Mutating a nanobody against the relaxosome protein MobC

Target, the plasmid mobilization relaxosome protein MobC from Gammaproteobacteria: MPTERRVTLRLSKNITDKFDSLAKETGLNYSVLMRNALMKANPKLPSKEGLKNQLQIIRLMSKSSNNINQIAHHLNSLNLQGKLEYNEFIHYLRILDTIEAQQHLLLSTITQ

Starting binder, a 119-residue nanobody: QVKLEESGGGLVQAGRSLRLSCAASEHSSSILALGWFRQAPGKERESVAVISAKGDFTSYADSVKGRFTISRDNAKKTLYLQMNSLKPEDTAVYYCAAIYTNPYVPPSWGQGTQVTVSS

Structure prediction before any mutation:
């Protein structure tokens, strides 16, 4: 998929409490935790269509790695120009850490 | 949570150098970044230098850029601050800090080490 699509849904308190606890314990945000849970819910890879989807995910991960490198380069540039305060620096570090964790999880899922 | 212990502070003449060390304990929490902060009398604590846990990104306060260098020795689990060309306005208590990937966990702080720069 070339872009992300926003989805809105209601979840029971039992489910949200579990994800709140996981967020506190792991340091990952809701988006990461929810994507992890949904990836684990996917069944075995049975079909030609499923293999095609995995290849598309690998391509998107490669582009994401390039984008991560570009973001890191831009972050360093802003920092050298003195345009990046501590709070913004930490915020961007958390975003990069989250994306990298998602990428590693996707690789783990695809190779199983 | 990590325990942090600073050392290397003291009295030093302006224009000279000083190297601070911060020893970090073993811990189970995931660390996002390590850094040095300082607090001068009557002022709020401010960020001086921060390094990502992987060591690939650094950030410096404008007042210390080009003079201070943050580094880490992963084998010894030690964070360093090399302070060159010290100025009297660098006089402060310097604190080592660990910032966790979990945003709900507050940073861990050391007890601080005094740096005094005489003119």
């Amino acid at each position: 998929m070339p872009t992300e699509r926003r989805v809105t849904l209601r979840l029971s308190k039992n489910i949200t409490d579990k994800f709140d606890s996981l967020a506190k314990e792991t340091g990952l945000n809701y988006s990461v935790l929810m994507r992890n849970a949904l990836m684990k819910a996917n069944p075995k890879l049975p079909s030609k269509e499923g293999l095609k989807n995995q290849l598309q995910i690998i391509r998107l991960m490669s582009k994401s790695s390039n984008n991560i490198n570009q973001i890191a380069h831009h972050l360093n540039s802003l920092n050298l120009q003195g345009k990046l305060e501590y709070n913004e620096f930490i915020h961007y570090l958390r975003i990069l850490d989250t994306i990298e964790a998602q990428q590693h999880l996707l690789l783990s899922t695809i190779t199983q | 949570q990590v325990k942090l212990e600073e050392s290397g502070g003291g009295l030093v003449q302006a224009g000279r150098s000083l190297r601070l060390s911060c020893a970090a304990s073993e811990h189970s929490s995931s660390i996002l970044a390590l850094g040095w902060f300082r607090q001068a009398p009557g002022k709020e604590r401010e960020s001086v230098a921060v390094i990502s846990a992987k060591g690939d990104f650094t950030s410096y306060a404008d007042s210390v850029k080009g003079r201070f260098t943050i580094s880490r020795d992963n084998a010894k689990k030690t964070l360093y601050l090399q302070m060159n060309s010290l100025k009297p306005e660098d006089t402060a208590v310097y604190y080592c800090a660990a910032i966790y990937t979990n945003p709900y966990v507050p940073p861990s702080w050391g007890q601080g080490t005094q740096v005094t720069v005489s003119s």

The site ran from Ile68 to Glu100 of MobC and was helical apart from loop residues Leu84 and Glu85. Residues were numbered sequentially along each chain, with no antibody scheme. All structures and outcomes were computed, and none was checked by experiment. The starting binder, which had no reliable pose on MobC, served as the first working design.

1. S52M replaced a CDR2 serine whose contacts were unknown. Predicted affinity decreased relative to the working design. The mutant also lacked a dependable pose, leaving no structural explanation.

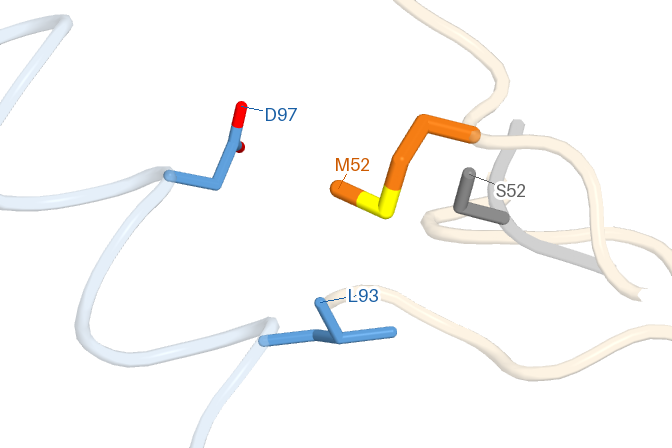
S52M near target Leu93 and Asp97, with the old side chain gray, the new one orange and target residues blue. These views use one predicted model apiece and draw its polar contacts as dashes; only those that persist from model to model count as bonds in the text.

2. F57W enlarged a CDR2 aromatic residue, again without known contacts. The mutant underperformed the working design in predicted binding. Its placement stayed too uncertain to suggest why.

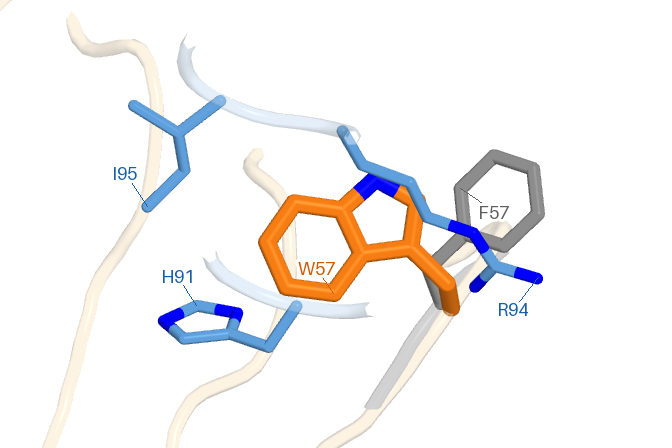
F57W near target His91, Arg94 and Ile95, with the old binder overlaid on the new pose.

3. V50L lengthened a CDR2 valine with no assignable partners. This mutant was predicted to bind about as well as before. No trustworthy pose emerged, and Val50 stayed.

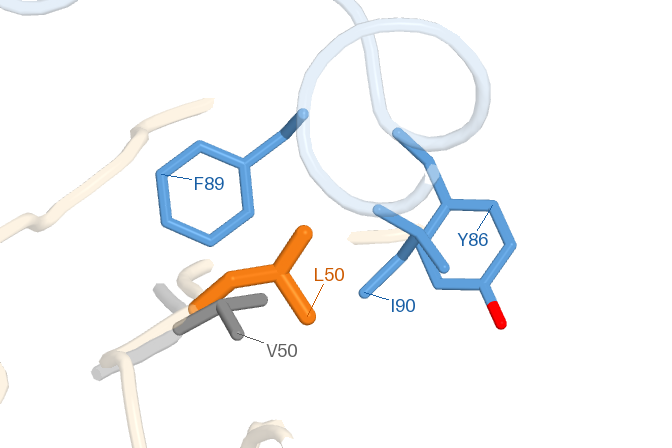
V50L near target Tyr86, Phe89 and Ile90.

4. G55R added a long, positive side chain at a CDR2 glycine whose contacts were undefined. So edited, the binder was expected to bind more strongly. A credible pose appeared, with Arg55 hydrogen-bonded to target Asn69, packed against Ala72 and salt-bridged to Glu100. Arginine's reach and charge probably anchored the loop by linking these separate parts of the site. G55R entered the working design.

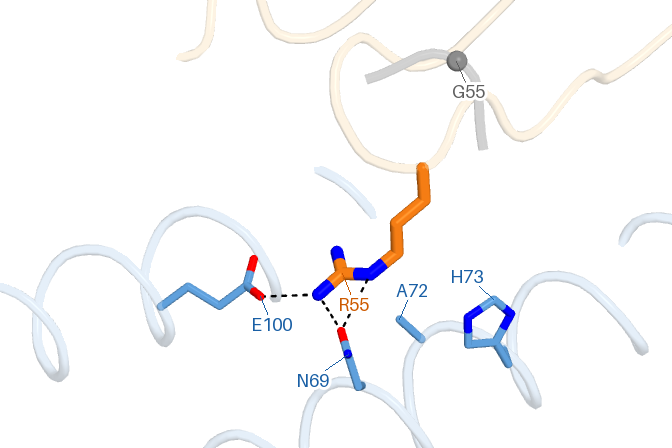
G55R with target Asn69, Ala72, His73 and Glu100, the old binder overlaid on the new pose.

5. V50M+Y104W changed Val50, which rested against target Tyr86, and CDR3 Tyr104, which had no steady contact. The pair was classed as reducing predicted affinity and was dropped. Met50 touched target Tyr86 and Phe89, Trp104 found no stable partner, and binder Arg55 left target Ala72. Extra bulk may have shifted the binder, but neither mutation could be blamed individually.

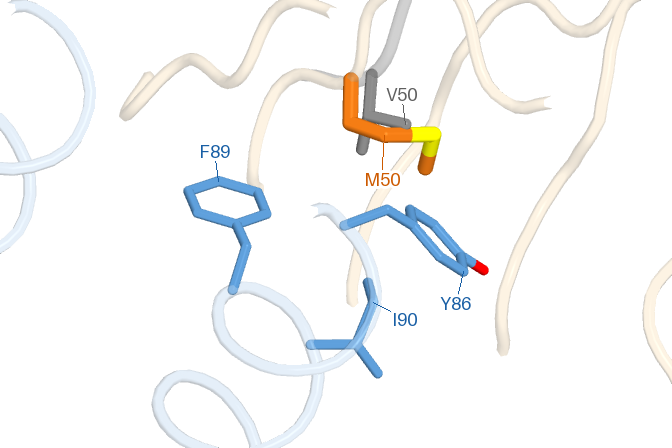
V50M with target Tyr86, Phe89 and Ile90.

6. L32P altered a CDR1 leucine lying against target Leu93 and Arg94. Predicted affinity increased, and the mutation was kept. Pro32 retained both contacts and added target Asp97. Binder Ser30 and Thr101 gained hydrogen bonds to Asp97, and binder Ile99 met target Ile90. In exchange, binder Lys54 lost its salt bridge to Asp97, and binder Ser59 its hydrogen bond to target Asn79. The compact, rigid proline may have let CDR1 and CDR3 settle better against the helix.

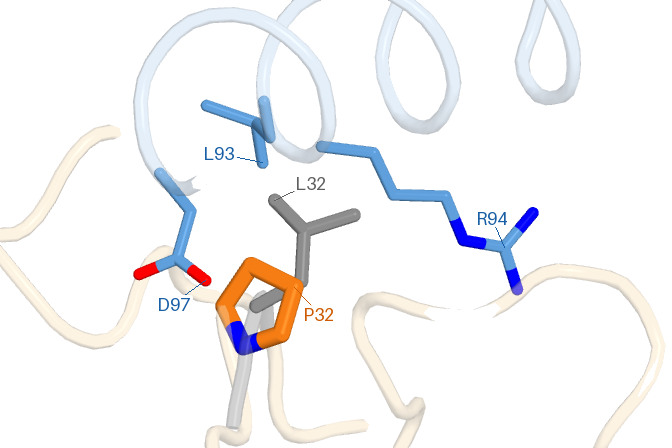
L32P with target Leu93, Arg94 and Asp97, the old binder overlaid on the new pose.

7. N102S shortened a CDR3 asparagine that only grazed target Arg94. The mutant matched the working design in predicted binding. Serine brushed Arg94 just as lightly, suggesting that this position contributed little. Asn102 stayed.

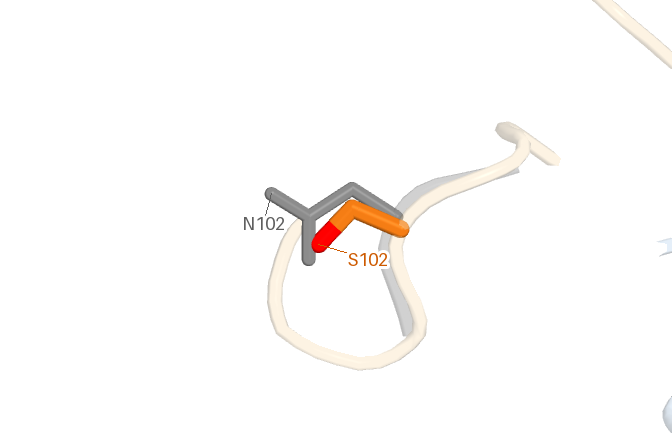
N102S, with no target residue near enough to be drawn.

8. S59K+T101I changed CDR2 Ser59, which touched target Phe89, and CDR3 Thr101, which hydrogen-bonded to target Asp97 and, through its backbone, to Arg94. The double mutant was predicted to bind better, and both mutations were carried forward.

Lys59 lay against target Asn79, Glu85, Tyr86 and Phe89, hydrogen-bonding to Asn79 and the Leu84 backbone. Ile101 kept the backbone bond and traded the Asp97 bond for packing against target Arg94, Asp97 and Thr98. Binder Val50 gained target Phe89, while binder Ser30 lost its Asp97 bond and Pro32 left Arg94. Broader packing plausibly outweighed these losses, though the credit could not be divided between the mutations.

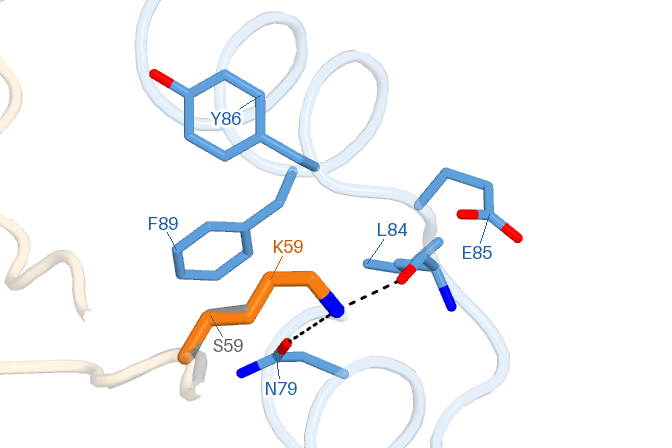
S59K with target Asn79, Leu84, Glu85, Tyr86 and Phe89.

9. F57N+I101R replaced Phe57, which nestled against target Ala72, His73, Asn76 and Phe89, and Ile101, which lay along target Arg94, Asp97 and Thr98. With these mutations, the binder was expected to bind far less strongly.

Asn57 hydrogen-bonded to target Asn76 and the Ala72 backbone and touched Phe89 and Leu93, but lost His73. Arg101 salt-bridged to target Asp97, keeping the Arg94 backbone bond and Thr98 contact. Binder Pro32 moved from target Leu93 to Arg94, and binder Lys54 lost a salt bridge to target Glu100. The new polar bonds, which cost energy to strip of water, apparently could not repay these losses. The pair was discarded.

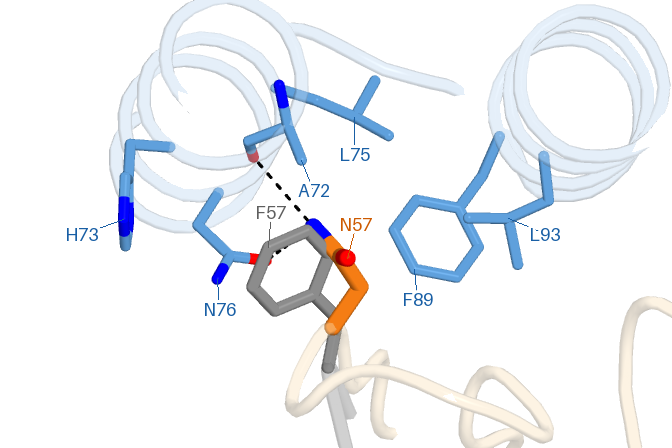
F57N with target Ala72, His73, Leu75, Asn76, Phe89 and Leu93.

10. F57L changed only the ring that spanned target Ala72, His73, Asn76 and Phe89. It was classed as lowering predicted affinity. Leu57 held Asn76 and Phe89 but missed Ala72 and His73, and binder Val50 also lost Phe89. Hydrophobicity alone seemed insufficient without the ring's breadth, and Phe57 stayed.

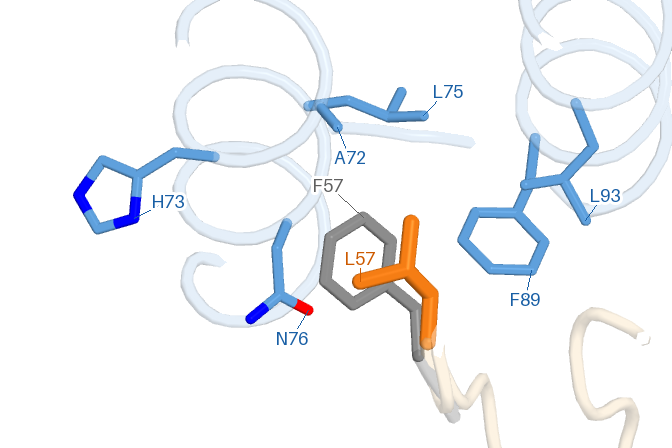
F57L with target Ala72, His73, Leu75, Asn76, Phe89 and Leu93.

11. K59V replaced the lysine that hydrogen-bonded to target Asn79 and Leu84 and lay along Glu85, Tyr86 and Phe89. Predicted affinity decreased sharply. Val59 merely touched Asn79 and Phe89, and binder Val50 lost Phe89. Short and nonpolar, valine could neither reach the target loop nor form side-chain hydrogen bonds, which probably explained the drop.

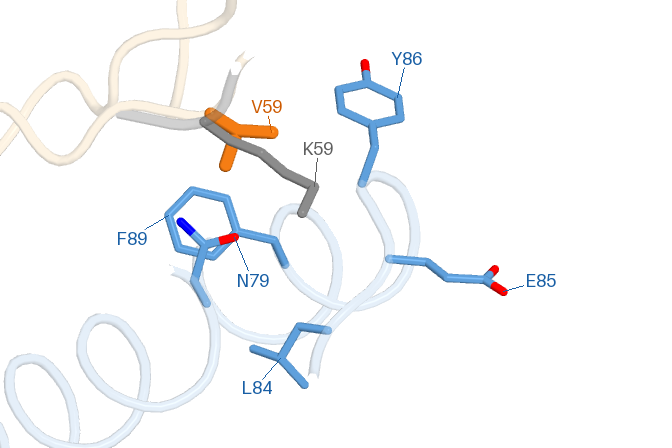
K59V with target Asn79, Leu84, Glu85, Tyr86 and Phe89.

12. K59T put a small polar residue in place of the same lysine, with its contacts from target Asn79 to Phe89. It underperformed the working design in predicted binding, though less severely than valine. Thr59 kept the Asn79 hydrogen bond and Phe89 contact but missed Leu84, Glu85 and Tyr86, and binder Val50 again lost Phe89. The hydroxyl probably softened the loss without replacing lysine's length or charge. Lys59 stayed.

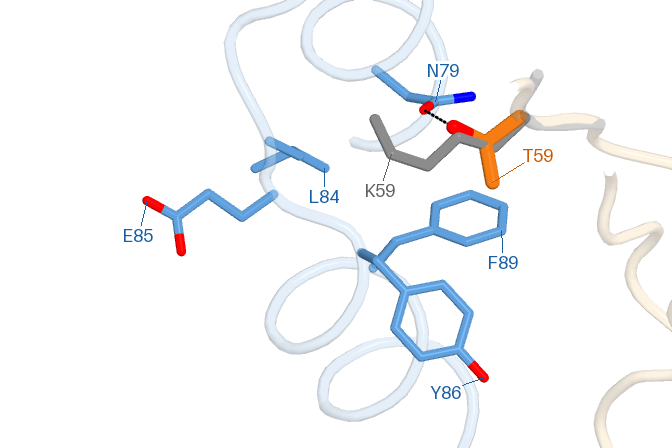
K59T with target Asn79, Leu84, Glu85, Tyr86 and Phe89.

13. P103N changed a CDR3 proline resting on target Arg94. The mutant was predicted to bind about the same and was not adopted. Asn103 made the same contact, although binder Ile101 no longer packed against Arg94. Proline's ring seemed dispensable here.

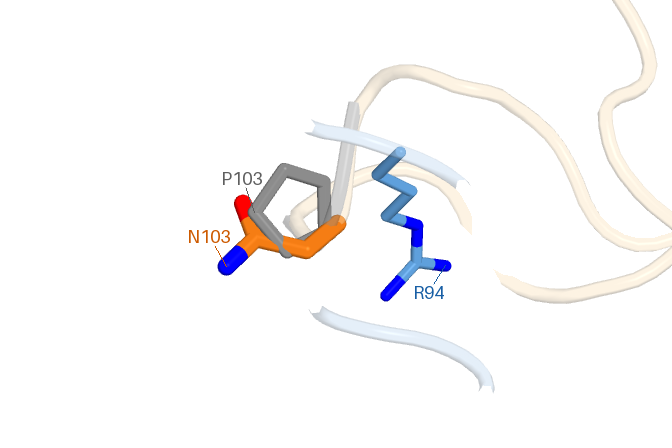
P103N with target Arg94.

14. P32W+F57T enlarged Pro32, which touched target Leu93 and Asp97, and shrank Phe57, which covered target Ala72, His73, Asn76 and Phe89. This binder was expected to bind much more weakly and was set aside. It no longer had a reliable pose. Crowding at position 32, loss of the ring at 57, or both could have been responsible.

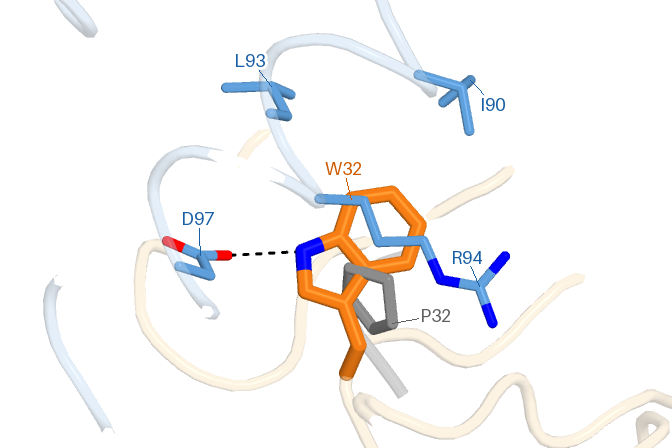
P32W near target Ile90, Leu93, Arg94 and Asp97.

15. K54Y+Y100D changed CDR2 Lys54, salt-bridged to target Glu100, and CDR3 Tyr100, whose backbone hydrogen-bonded to target Arg94. The pair was classed as strongly reducing predicted affinity and was not kept. Tyr54 only leaned on Glu100, while Asp100 preserved the backbone bond. Binder Phe57 lost target His73, and binder Ile101 lost target Thr98. Removing a positive charge and adding a negative one probably suited the acidic end of the site poorly, but neither mutation was tested alone.

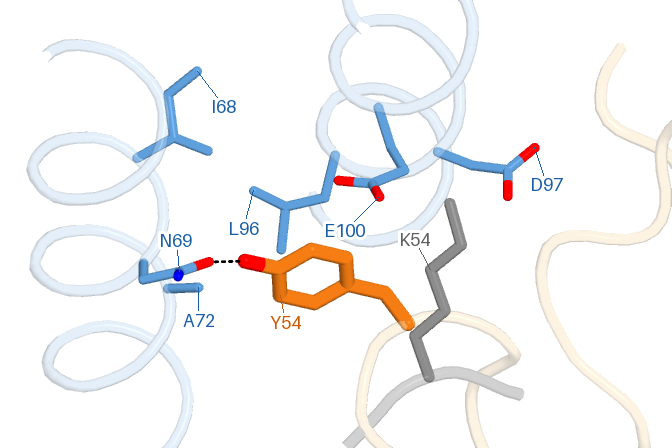
K54Y with target Ile68, Asn69, Ala72, Leu96, Asp97 and Glu100.

16. I101N+P103Q replaced Ile101, which lay along target Arg94, Asp97 and Thr98, and Pro103, which touched Arg94. Predicted affinity was maintained, so the working design stood. Asn101 kept its backbone bond to Arg94 and added hydrogen bonds to Asp97, Thr98 and the Arg94 backbone, while Gln103 barely reached Arg94. Binder Ser30 regained its Asp97 bond, and Pro32 its Arg94 contact. Hydrogen bonding apparently made up for the lost packing.

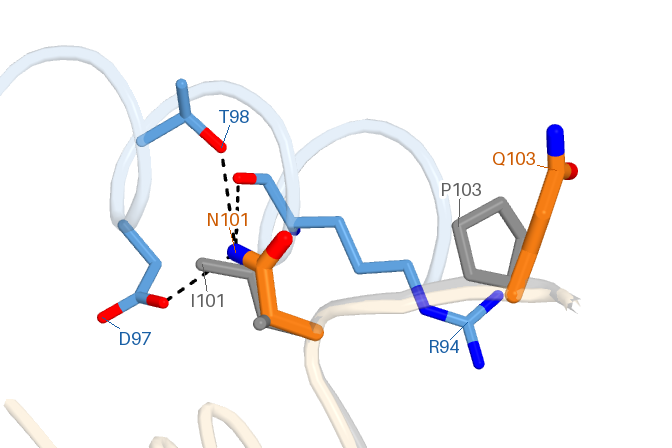
I101N+P103Q with target Arg94, Asp97 and Thr98.

The best design carried L32P+G55R+S59K+T101I. It was predicted to bind far better than the starting nanobody, with moderate confidence in the modelled interface.

Final sequence: QVKLEESGGGLVQAGRSLRLSCAASEHSSSIPALGWFRQAPGKERESVAVISAKRDFTKYADSVKGRFTISRDNAKKTLYLQMNSLKPEDTAVYYCAAIYINPYVPPSWGQGTQVTVSS

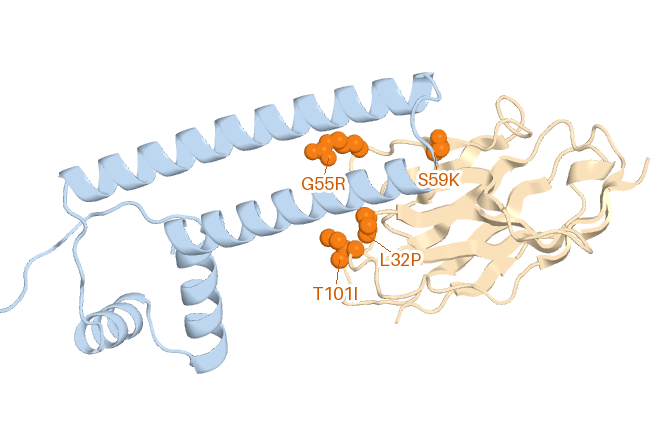
The final complex, with the target pale blue, the binder pale orange and side chains differing from the start as orange spheres.

Overall, the predictions favored a binder anchored through CDR2. They favored long, positive side chains toward target Glu100, especially Arg55, which also reached Asn69, with Lys54 alongside. Binder position 57 did best with phenylalanine's broad ring against target Ala72, His73, Asn76 and Phe89. Position 59 did best with lysine, long enough to hydrogen-bond to both target Asn79 and the Leu84 backbone. Beside it, binder Phe37, Ser47 and Val50 packed against target Tyr86.

Along the target helix bearing Leu93, Arg94 and Asp97, the predictions favored a compact proline at binder position 32. CDR3 held Arg94 through backbone bonds from positions 100 and 101, and was more forgiving at 101 to 103, where neutral polar replacements left predicted binding about level. The models argued against shortening Lys59 or shrinking Phe57 and, less certainly because the mutations came in pairs, against bulk at 32 or a more negative binding surface. Extra polar bonds did not by themselves ensure stronger predicted binding.